# Fitting a nanobody to a YpoC-like protein

The target, a YpoC-like domain-containing protein from Aeribacillus: MFHLPEQFQNTAFFDEESVYLHPTDFFYYDLQYLAGMVDTRPWEASEQFLPKLFKQWKEIQTEIQRTITKPFKTDRQNMMTGICLYIQLLYWLNEKPVHSLHLDEIKKLDIAPVNIEDRLTFILKKPTQYHAYIQLNELFTETEKLFYKHQAIKKAKQKGASKNSG

The starting binder, a nanobody: QVQLQESGGGLVQPGGSLRLSCAASGFTLSNYNNYWVRQAPGEGREWVSVIKRGGGRTYYADSVKGRFTIARDNVKNTLYLLMDSLKSDDTAVYYCAALRISIGEEILDFHWGQGTQVTVSS

Structure prediction before any mutation:
């Protein structure tokens, strides 16, 4: 499948059939940037791209809820898609490409929910447990709040700089 | 020491054939998805073909489908690109790459070769 750029830029980004057939679907821009292959750097335009990631999470969340099996096990592929999306979201919020999946590197990110290392460790140990899904959803919710808080601070600094230069 | 080394490039006439090789050392190619990528003069890098880890399902860019064949020799730990019906548009530096992602193991390994020049001209 060669529609990865369209996937990252529109609502078809998390087409379940495309994602599972192509292991490079995750971190597409990040890996291509590290390889010197792409000019598009979504982490440098986070105000444009992060809202798209929050929308994508809602679609994944709907699929996770629809496919829950008894006794309340989540689908592994949907959970792994959500976890990949979250890691990408977290790095891009910090204006960085995904360059490491080590929790030691992830915990160094300046803008993150409290106890991010412990919470990701919990999710990754048993991702098909329902409580892993609940924790992942909490991380998305908290990170969305951090995003809009960070945008508000950024806007206030731009206003102050414009007054000073004027 | 992890290394990917391409070879087999050269000058060939339009309609000709060429076989590129990529020898891997320090890791096992079949545990990774393996790629051929090319970069024409003054252009960005273009994805060409992939062979997936393990059993090796293959995929091709539309521009090379039916003309190029990707193959992996697990005994020699070597990736190949068999290029037939070459066109001037195929002129590029060709790179091989190997990628392994495992979130549970916290692995993001992306190895990249040095490149080999292919020139298609009369």
């Amino acid at each position: 499948m060669f529609h990865l750029p369209e996937q990252f830029q529109n609502t078809a980004f998390f087409d379940e059939e495309s994602v599972y057939l192509h292991p490079t679907d995750f971190f597409y821009y990040d890996l291509q940037y590290l390889a010197g292959m792409v000019d598009t750097r979504p982490w440098e335009a986070s105000e444009q791209f992060l809202p798209k990631l929050f929308k994508q999470w809602k679609e994944i969340q709907t699929e996770i809820q629809r496919t829950i099996t008894k006794p309340f096990k989540t689908d592994r592929q949907n959970m792994m898609t959500g976890i990949c999306l979250y890691i990408q979201l977290l790095y891009w919020l910090n204006e960085k490409p995904v360059h490491s999946l080590h929790l030691d590197e992830i915990k160094k990110l300046d803008i993150a929910p409290v106890n991010i290392e412990d919470r990701l460790t919990f999710i990754l140990k048993k991702p098909t447990q329902y409580h892993a899904y609940i924790q992942l959803n909490e991380l998305f919710t908290e990170t969305e709040k951090l995003f809009y808080k960070h945008q508000a601070i950024k806007k206030a600094k731009q206003k102050g700089a414009s007054k000073n230069s004027g | 020491q992890v290394q990917l080394q391409e070879s087999g490039g050269g000058l060939v006439q339009p309609g000709g054939s060429l076989r590129l090789s990529c020898a891997a050392s320090g890791f096992t190619l079949s545990n990774y998805n393996n790629y051929w990528v090319r970069q024409a003069p003054g252009e960005g890098r273009e994805w060409v073909s992939v062979i997936k880890r393990g059993g090796g399902r293959t995929y091709y860019a539309d521009s090379v489908k039916g003309r190029f064949t990707i193959a992996r020799d697990n005994v020699k730990n070597t990736l190949y690109l068999l290029m037939d019906s070459l066109k001037s548009d195929d002129t590029a530096v060709y790179y091989c790459a190997a990628l392994r992602i495992s979130i549970g193991e916290e692995i993001l390994d992306f190895h990249w070769g040095q490149g080999t020049q292919v020139t298609v001209s009369s």

The site is a largely hydrophobic patch of helices and loops. In the binder's CDR3 loop, I101 meets target F27, I103 meets target M80 and C84, and L99, L108 and F110 gather around target L31. Binder framework residues V37, R45 and W112 rest against target M37. Numbering is sequential along each chain and follows no antibody scheme.

All structures and changes in binding described here are computed, and none has been checked by measurement. Each trial mutates the incumbent, the best design so far.

## 1. I101T

With I101T, predicted binding is much weaker. Isoleucine lies against the ring of target F27, whereas the threonine variant cannot be placed reliably. A smaller, more polar side chain probably makes a poor partner for this aromatic surface.

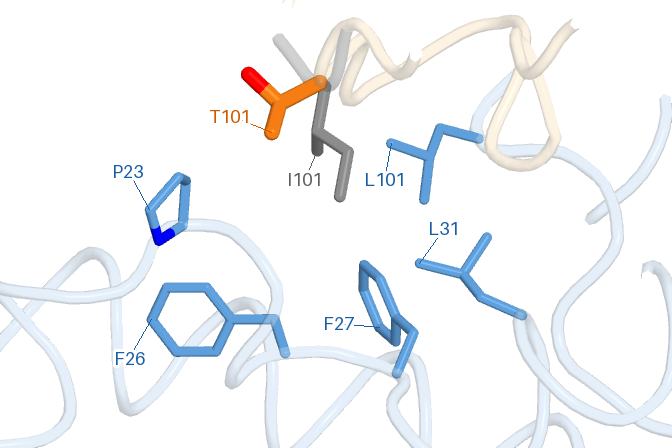
I101T overlaid on the earlier pose, with the old side chain gray, the new one orange, and target residues including F27 and L31 blue. These views use one predicted model apiece and draw its polar contacts as dashes; the description keeps to bonds found in a majority of the models.

## 2. R53Q

R53Q, in CDR2, makes predicted affinity fall sharply. The mutation removes a positive charge and leaves the binding mode uncertain. The arginine has no consistent target partner in this incumbent, so contacts do not explain the loss.

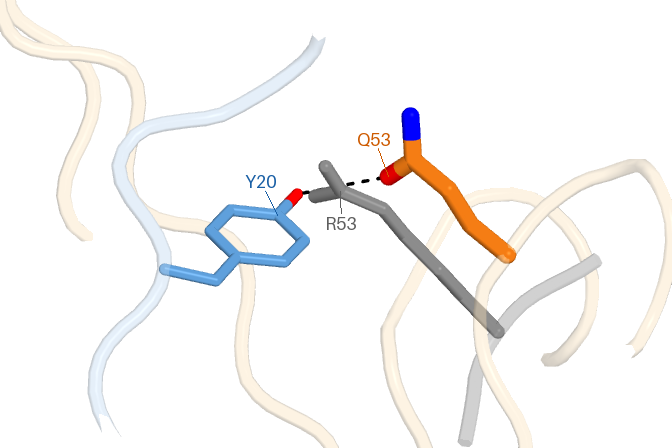
R53Q, shown with target Y20.

## 3. E106Q

The E106Q variant is predicted to bind far better and becomes the incumbent. At this CDR3 position, both residues hydrogen-bond to the backbone of target L103, but packing moves from target L101 and H102 to L103 itself. Glutamine keeps glutamate's shape without its charge, which plausibly lowers the cost of shedding water beside a hydrophobic surface.

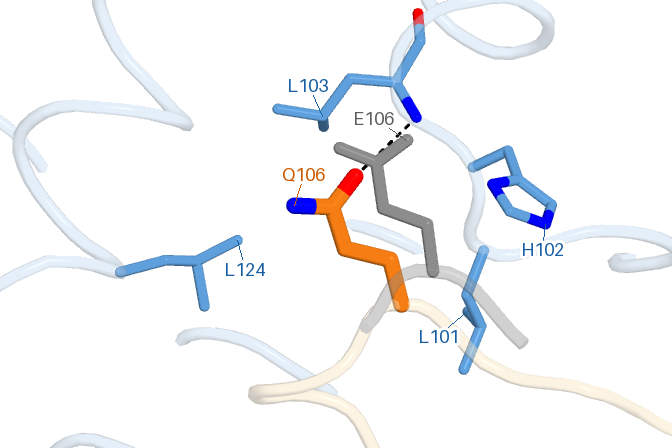
E106Q with target L101, H102 and L103.

## 4. N33E

Predicted affinity falls steeply with N33E, in CDR1. Asparagine grazes target V19; glutamate only brushes target A12 in a shifted pose, and binder K52 loses target V19. The longer, charged side chain may disturb the seating of the neighboring loop.

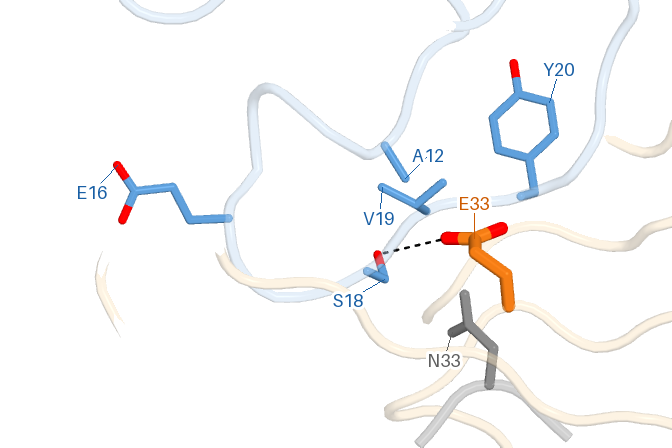
N33E with target A12, E16 and V19.

## 5. R53Q

Repeated alongside Q106, R53Q is again predicted to bind far worse. Here the arginine lies against target E16, and the variant has no dependable pose. Attraction to that acidic loop, which neutral glutamine cannot match, may help orient the binder.

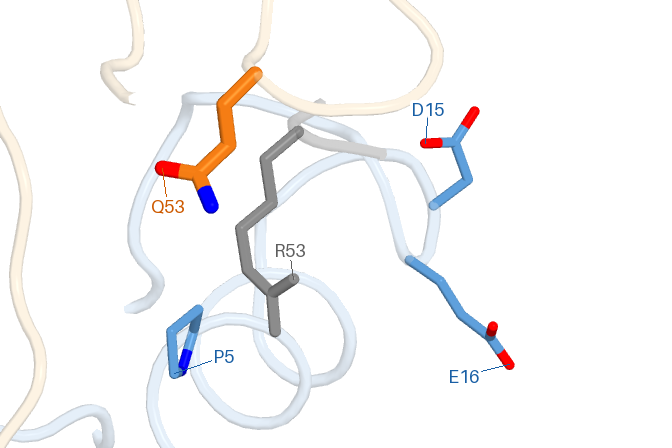
R53Q with target D15 and E16.

## 6. R53F

R53F leaves predicted binding much weaker. Phenylalanine gives up the contact with target E16 and finds no lasting substitute. The binder shifts, its Q106 reaching target L101 and H102 while its K52 leaves target V19. Aromatic bulk apparently cannot stand in for arginine's charge and reach.

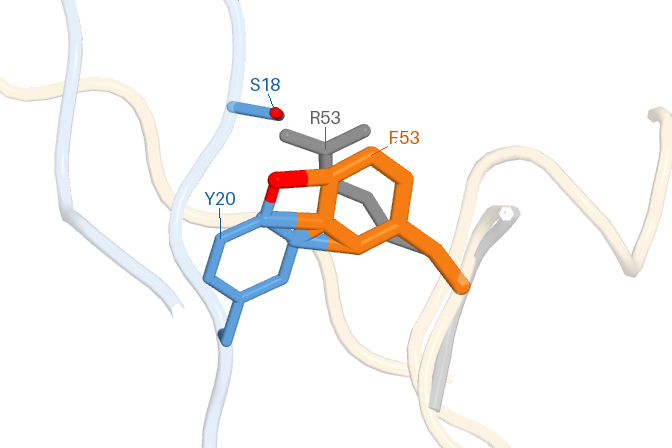
R53F with target S18 and Y20, the old binder overlaid on the new pose.

## 7. I103L

The CDR3 mutation I103L lowers predicted affinity. Leucine keeps target M80 and L101, adds target I83 and C84, and loses target F27; binder Y35 also gains target L21. Since the two side chains are isomers, the position of the branch seems to matter, perhaps for reaching F27.

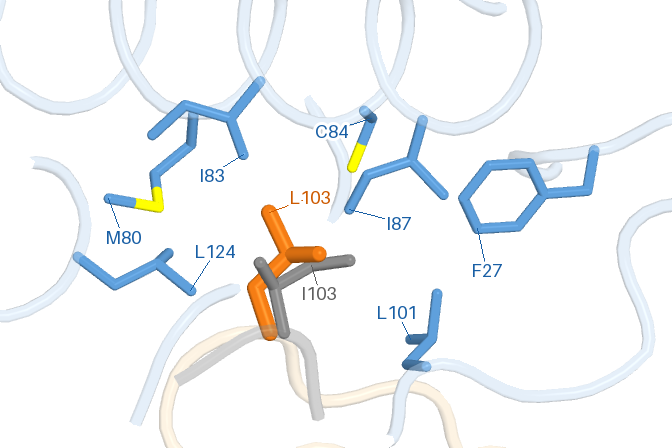
I103L among target F27, M80, I83, C84 and L101.

## 8. I101M

With I101M, the nanobody is predicted to bind much worse. Methionine retains target F27 and adds target L101, but the binder moves. Its W47 gains target Y20, while its R45 loses a hydrogen bond to the target A35 backbone and its F110 leaves target L34. The longer chain seems to gain local packing at the expense of the wider fit.

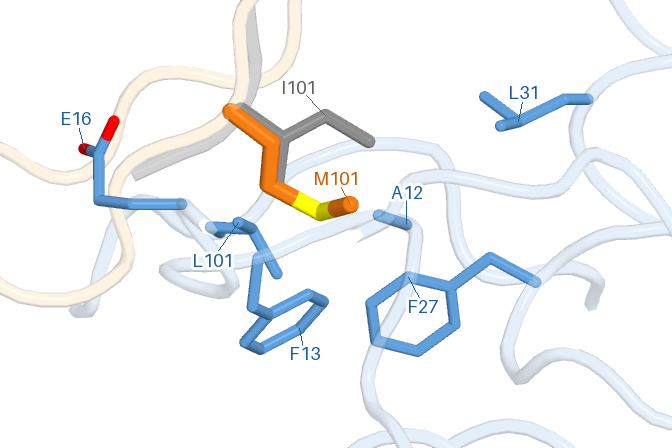
I101M with target F27, L31 and L101.

## 9. K52L

Predicted binding is far weaker after K52L, in CDR2. Lysine lies along target E17 and V19, whereas leucine merely skims target D15. The displaced binder makes some new contacts, but its F110 loses target L34. Lysine probably suits this mixed surface because it combines a hydrocarbon stem with a positive tip.

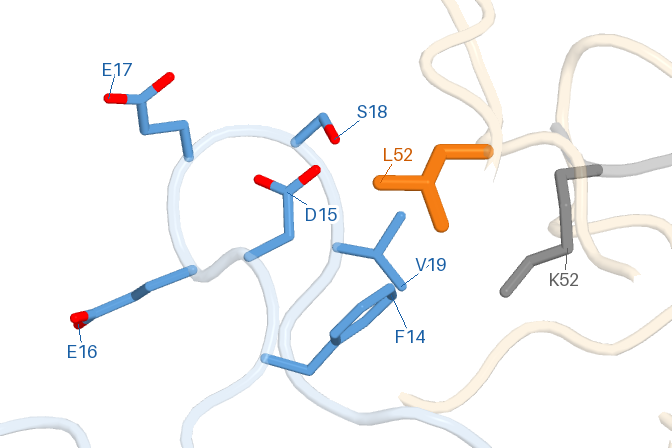
K52L with target D15, E17 and V19.

## 10. F110V

F110V, in CDR3, is predicted to bind worse. Phenylalanine spans L31, L34 and A35 on a target helix, while valine scarcely reaches L31. Binder R45 also loses its hydrogen bond to target A35. Binder Q106 picks up target L101 and H102, apparently too little to repay the uncovered helix.

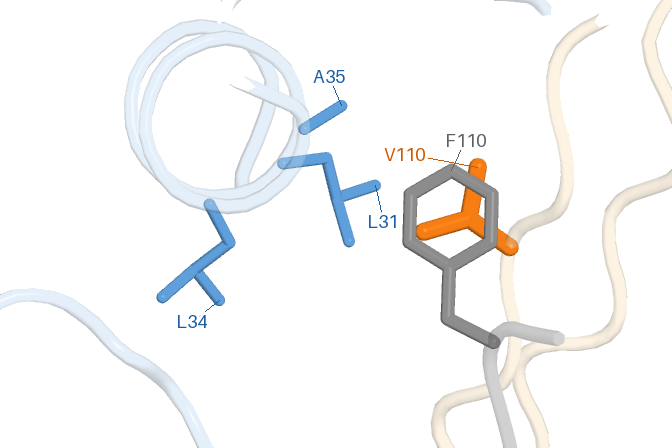
F110V with target L31, L34 and A35.

## 11. Q106V

Q106V brings a large fall in predicted affinity. Glutamine both touches target L103 and hydrogen-bonds to its backbone; with valine, no convincing complex emerges. A short, branched, nonpolar residue is probably unable to preserve that arrangement.

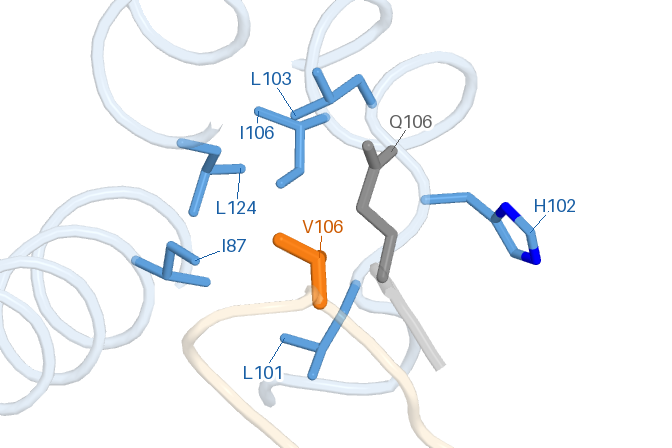
Q106V overlaid on the earlier pose, with target L101, H102 and L103.

## 12. L108F

Predicted affinity rises sharply with L108F, which joins E106Q in the new incumbent. Leucine at this CDR3 position contacts target H99 and L101. Phenylalanine keeps both and extends to target F27, L31, L34, V98 and S100, while binder Y35 gains target L21. The broad ring appears to fill a hollow between helix and loop that leucine only partly occupies.

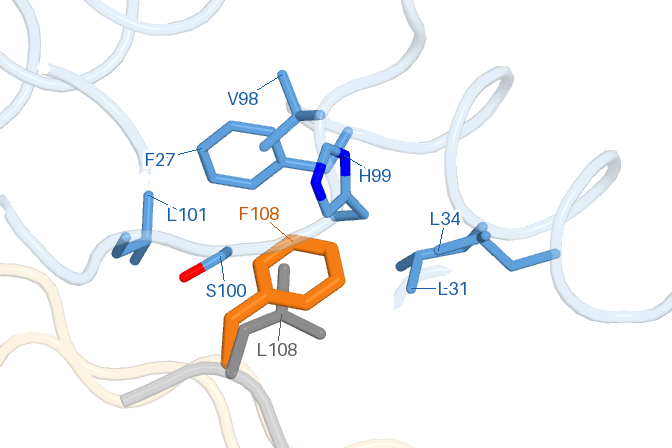
L108F among target F27, L31, L34 and V98 through L101.

## 13. I101M

In the presence of F108, I101M gives weaker predicted binding. Methionine keeps isoleucine's partners, target Y20 and F27, and adds target F14, L31 and L101. The contacts alone do not explain the decline, though immobilizing a flexible chain may cost more than the extra packing returns.

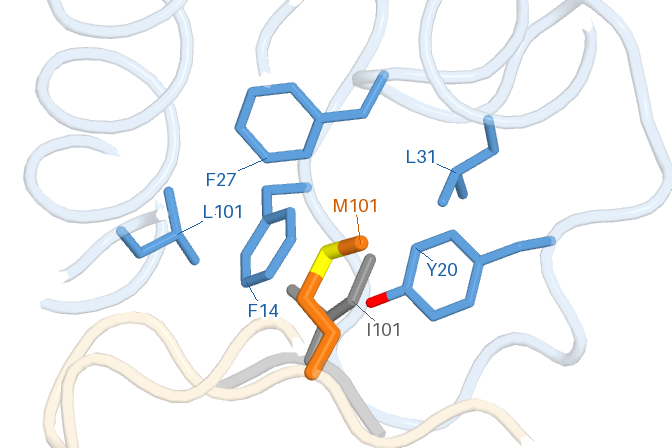
I101M with target F14, Y20, F27, L31 and L101.

## 14. I103T

The I103T variant is predicted to bind far worse. Isoleucine now nestles among target F14, F27, M80, I83, C84 and L101, and the variant's placement is unresolved. Threonine preserves the branching but would likely bury a hydroxyl in nonpolar surroundings. Together with I103L, this suggests that both shape and hydrophobicity count.

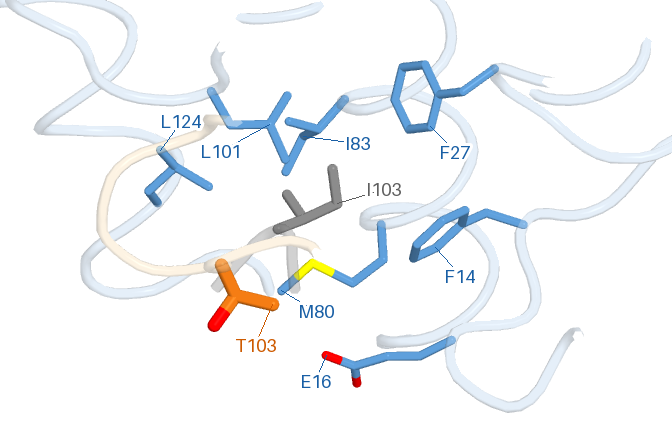
I103T overlaid on the earlier pose, with target F14, F27, M80 and I83.

## 15. F108S

With F108S, predicted affinity falls a long way. The ring that bridges target L31 and L34 to the V98–L101 loop is gone, and no reliable pose remains. Small, polar serine presumably leaves that space empty.

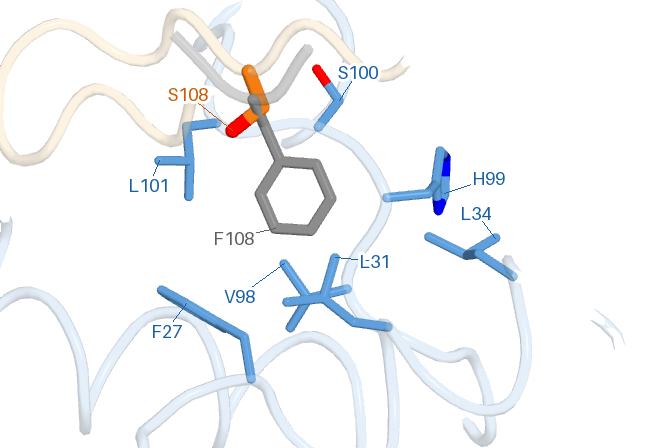
F108S overlaid on the earlier pose, with target L31, L34, V98 and L101.

## 16. Q106Y

Q106Y makes predicted binding much weaker. Like glutamine, tyrosine touches target L103 and L124, but the hydrogen bond to the L103 backbone disappears. Elsewhere, binder I103 gains target L124 and binder V50 loses target V19. Tyrosine can form hydrogen bonds, but its geometry probably does not suit this one.

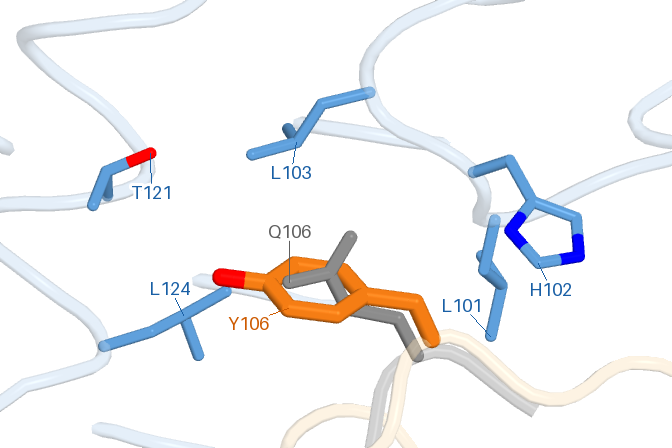
Q106Y with target L103, T121 and L124.

## 17. Q106M

Carrying Q106M, the binder is predicted to bind far worse. Methionine keeps target L103 and L124 and adds target L101 and H102, yet lacks the backbone hydrogen bond. As the pose changes, binder N33 and Y35 lose their bonds to the backbone of target S18 and V19, and Y35 leaves target L21. Similar length without the amide seems insufficient.

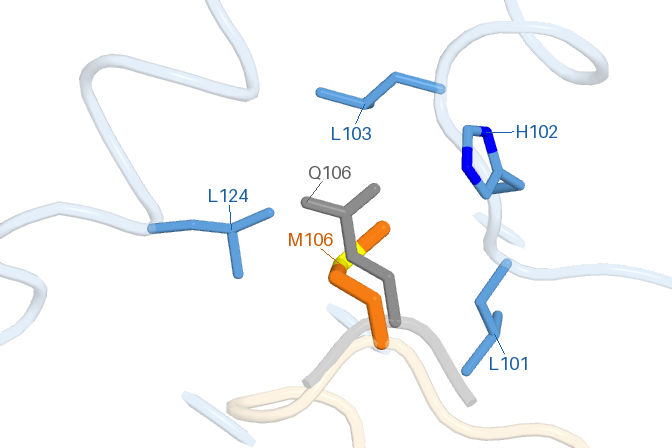
Q106M with target L101, H102, L103 and L124.

## What the target asks of a binder

The best design is E106Q+L108F, predicted to bind far better than the start, with a confidently modelled interface.

Its sequence: QVQLQESGGGLVQPGGSLRLSCAASGFTLSNYNNYWVRQAPGEGREWVSVIKRGGGRTYYADSVKGRFTIARDNVKNTLYLLMDSLKSDDTAVYYCAALRISIGEQIFDFHWGQGTQVTVSS

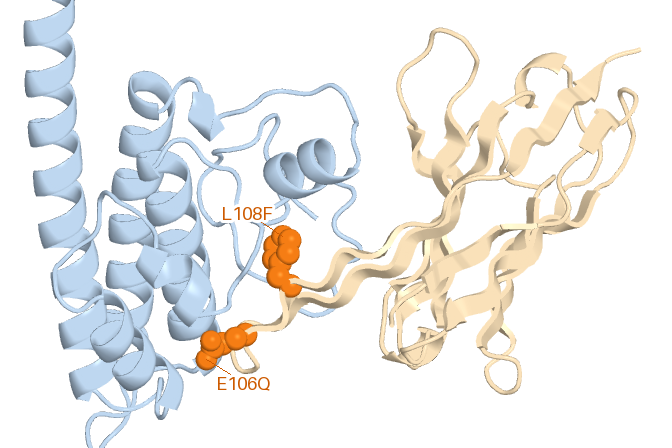
The final complex, with the target pale blue, the binder pale orange, and the side chains changed by E106Q+L108F as orange spheres.

The predictions favor a closely fitted hydrophobic CDR3: isoleucine at 101 against target Y20 and F27, isoleucine at 103 between target F27 and the M80 helix, and phenylalanines at 108 and 110 over target L31 and L34. At binder position 106 they favor neutral glutamine, hydrogen-bonded to the target L103 backbone.

Around this core, the modelled interface has a polar rim. Binder N33, Y35, K52 and R45 bond to the backbone of target S18, V19, E17 and A35 respectively, and binder R53 forms a salt bridge with target E17. Of these binder residues, Y35 and R45 are untested by mutation.

The predictions argue against removing the binder's positive charges at 52 and 53, placing an acid at 33 or 106, and making the hydrophobic anchors smaller or polar. They also discourage trading isoleucine's shape, or the hydrogen bond at 106, for additional packing.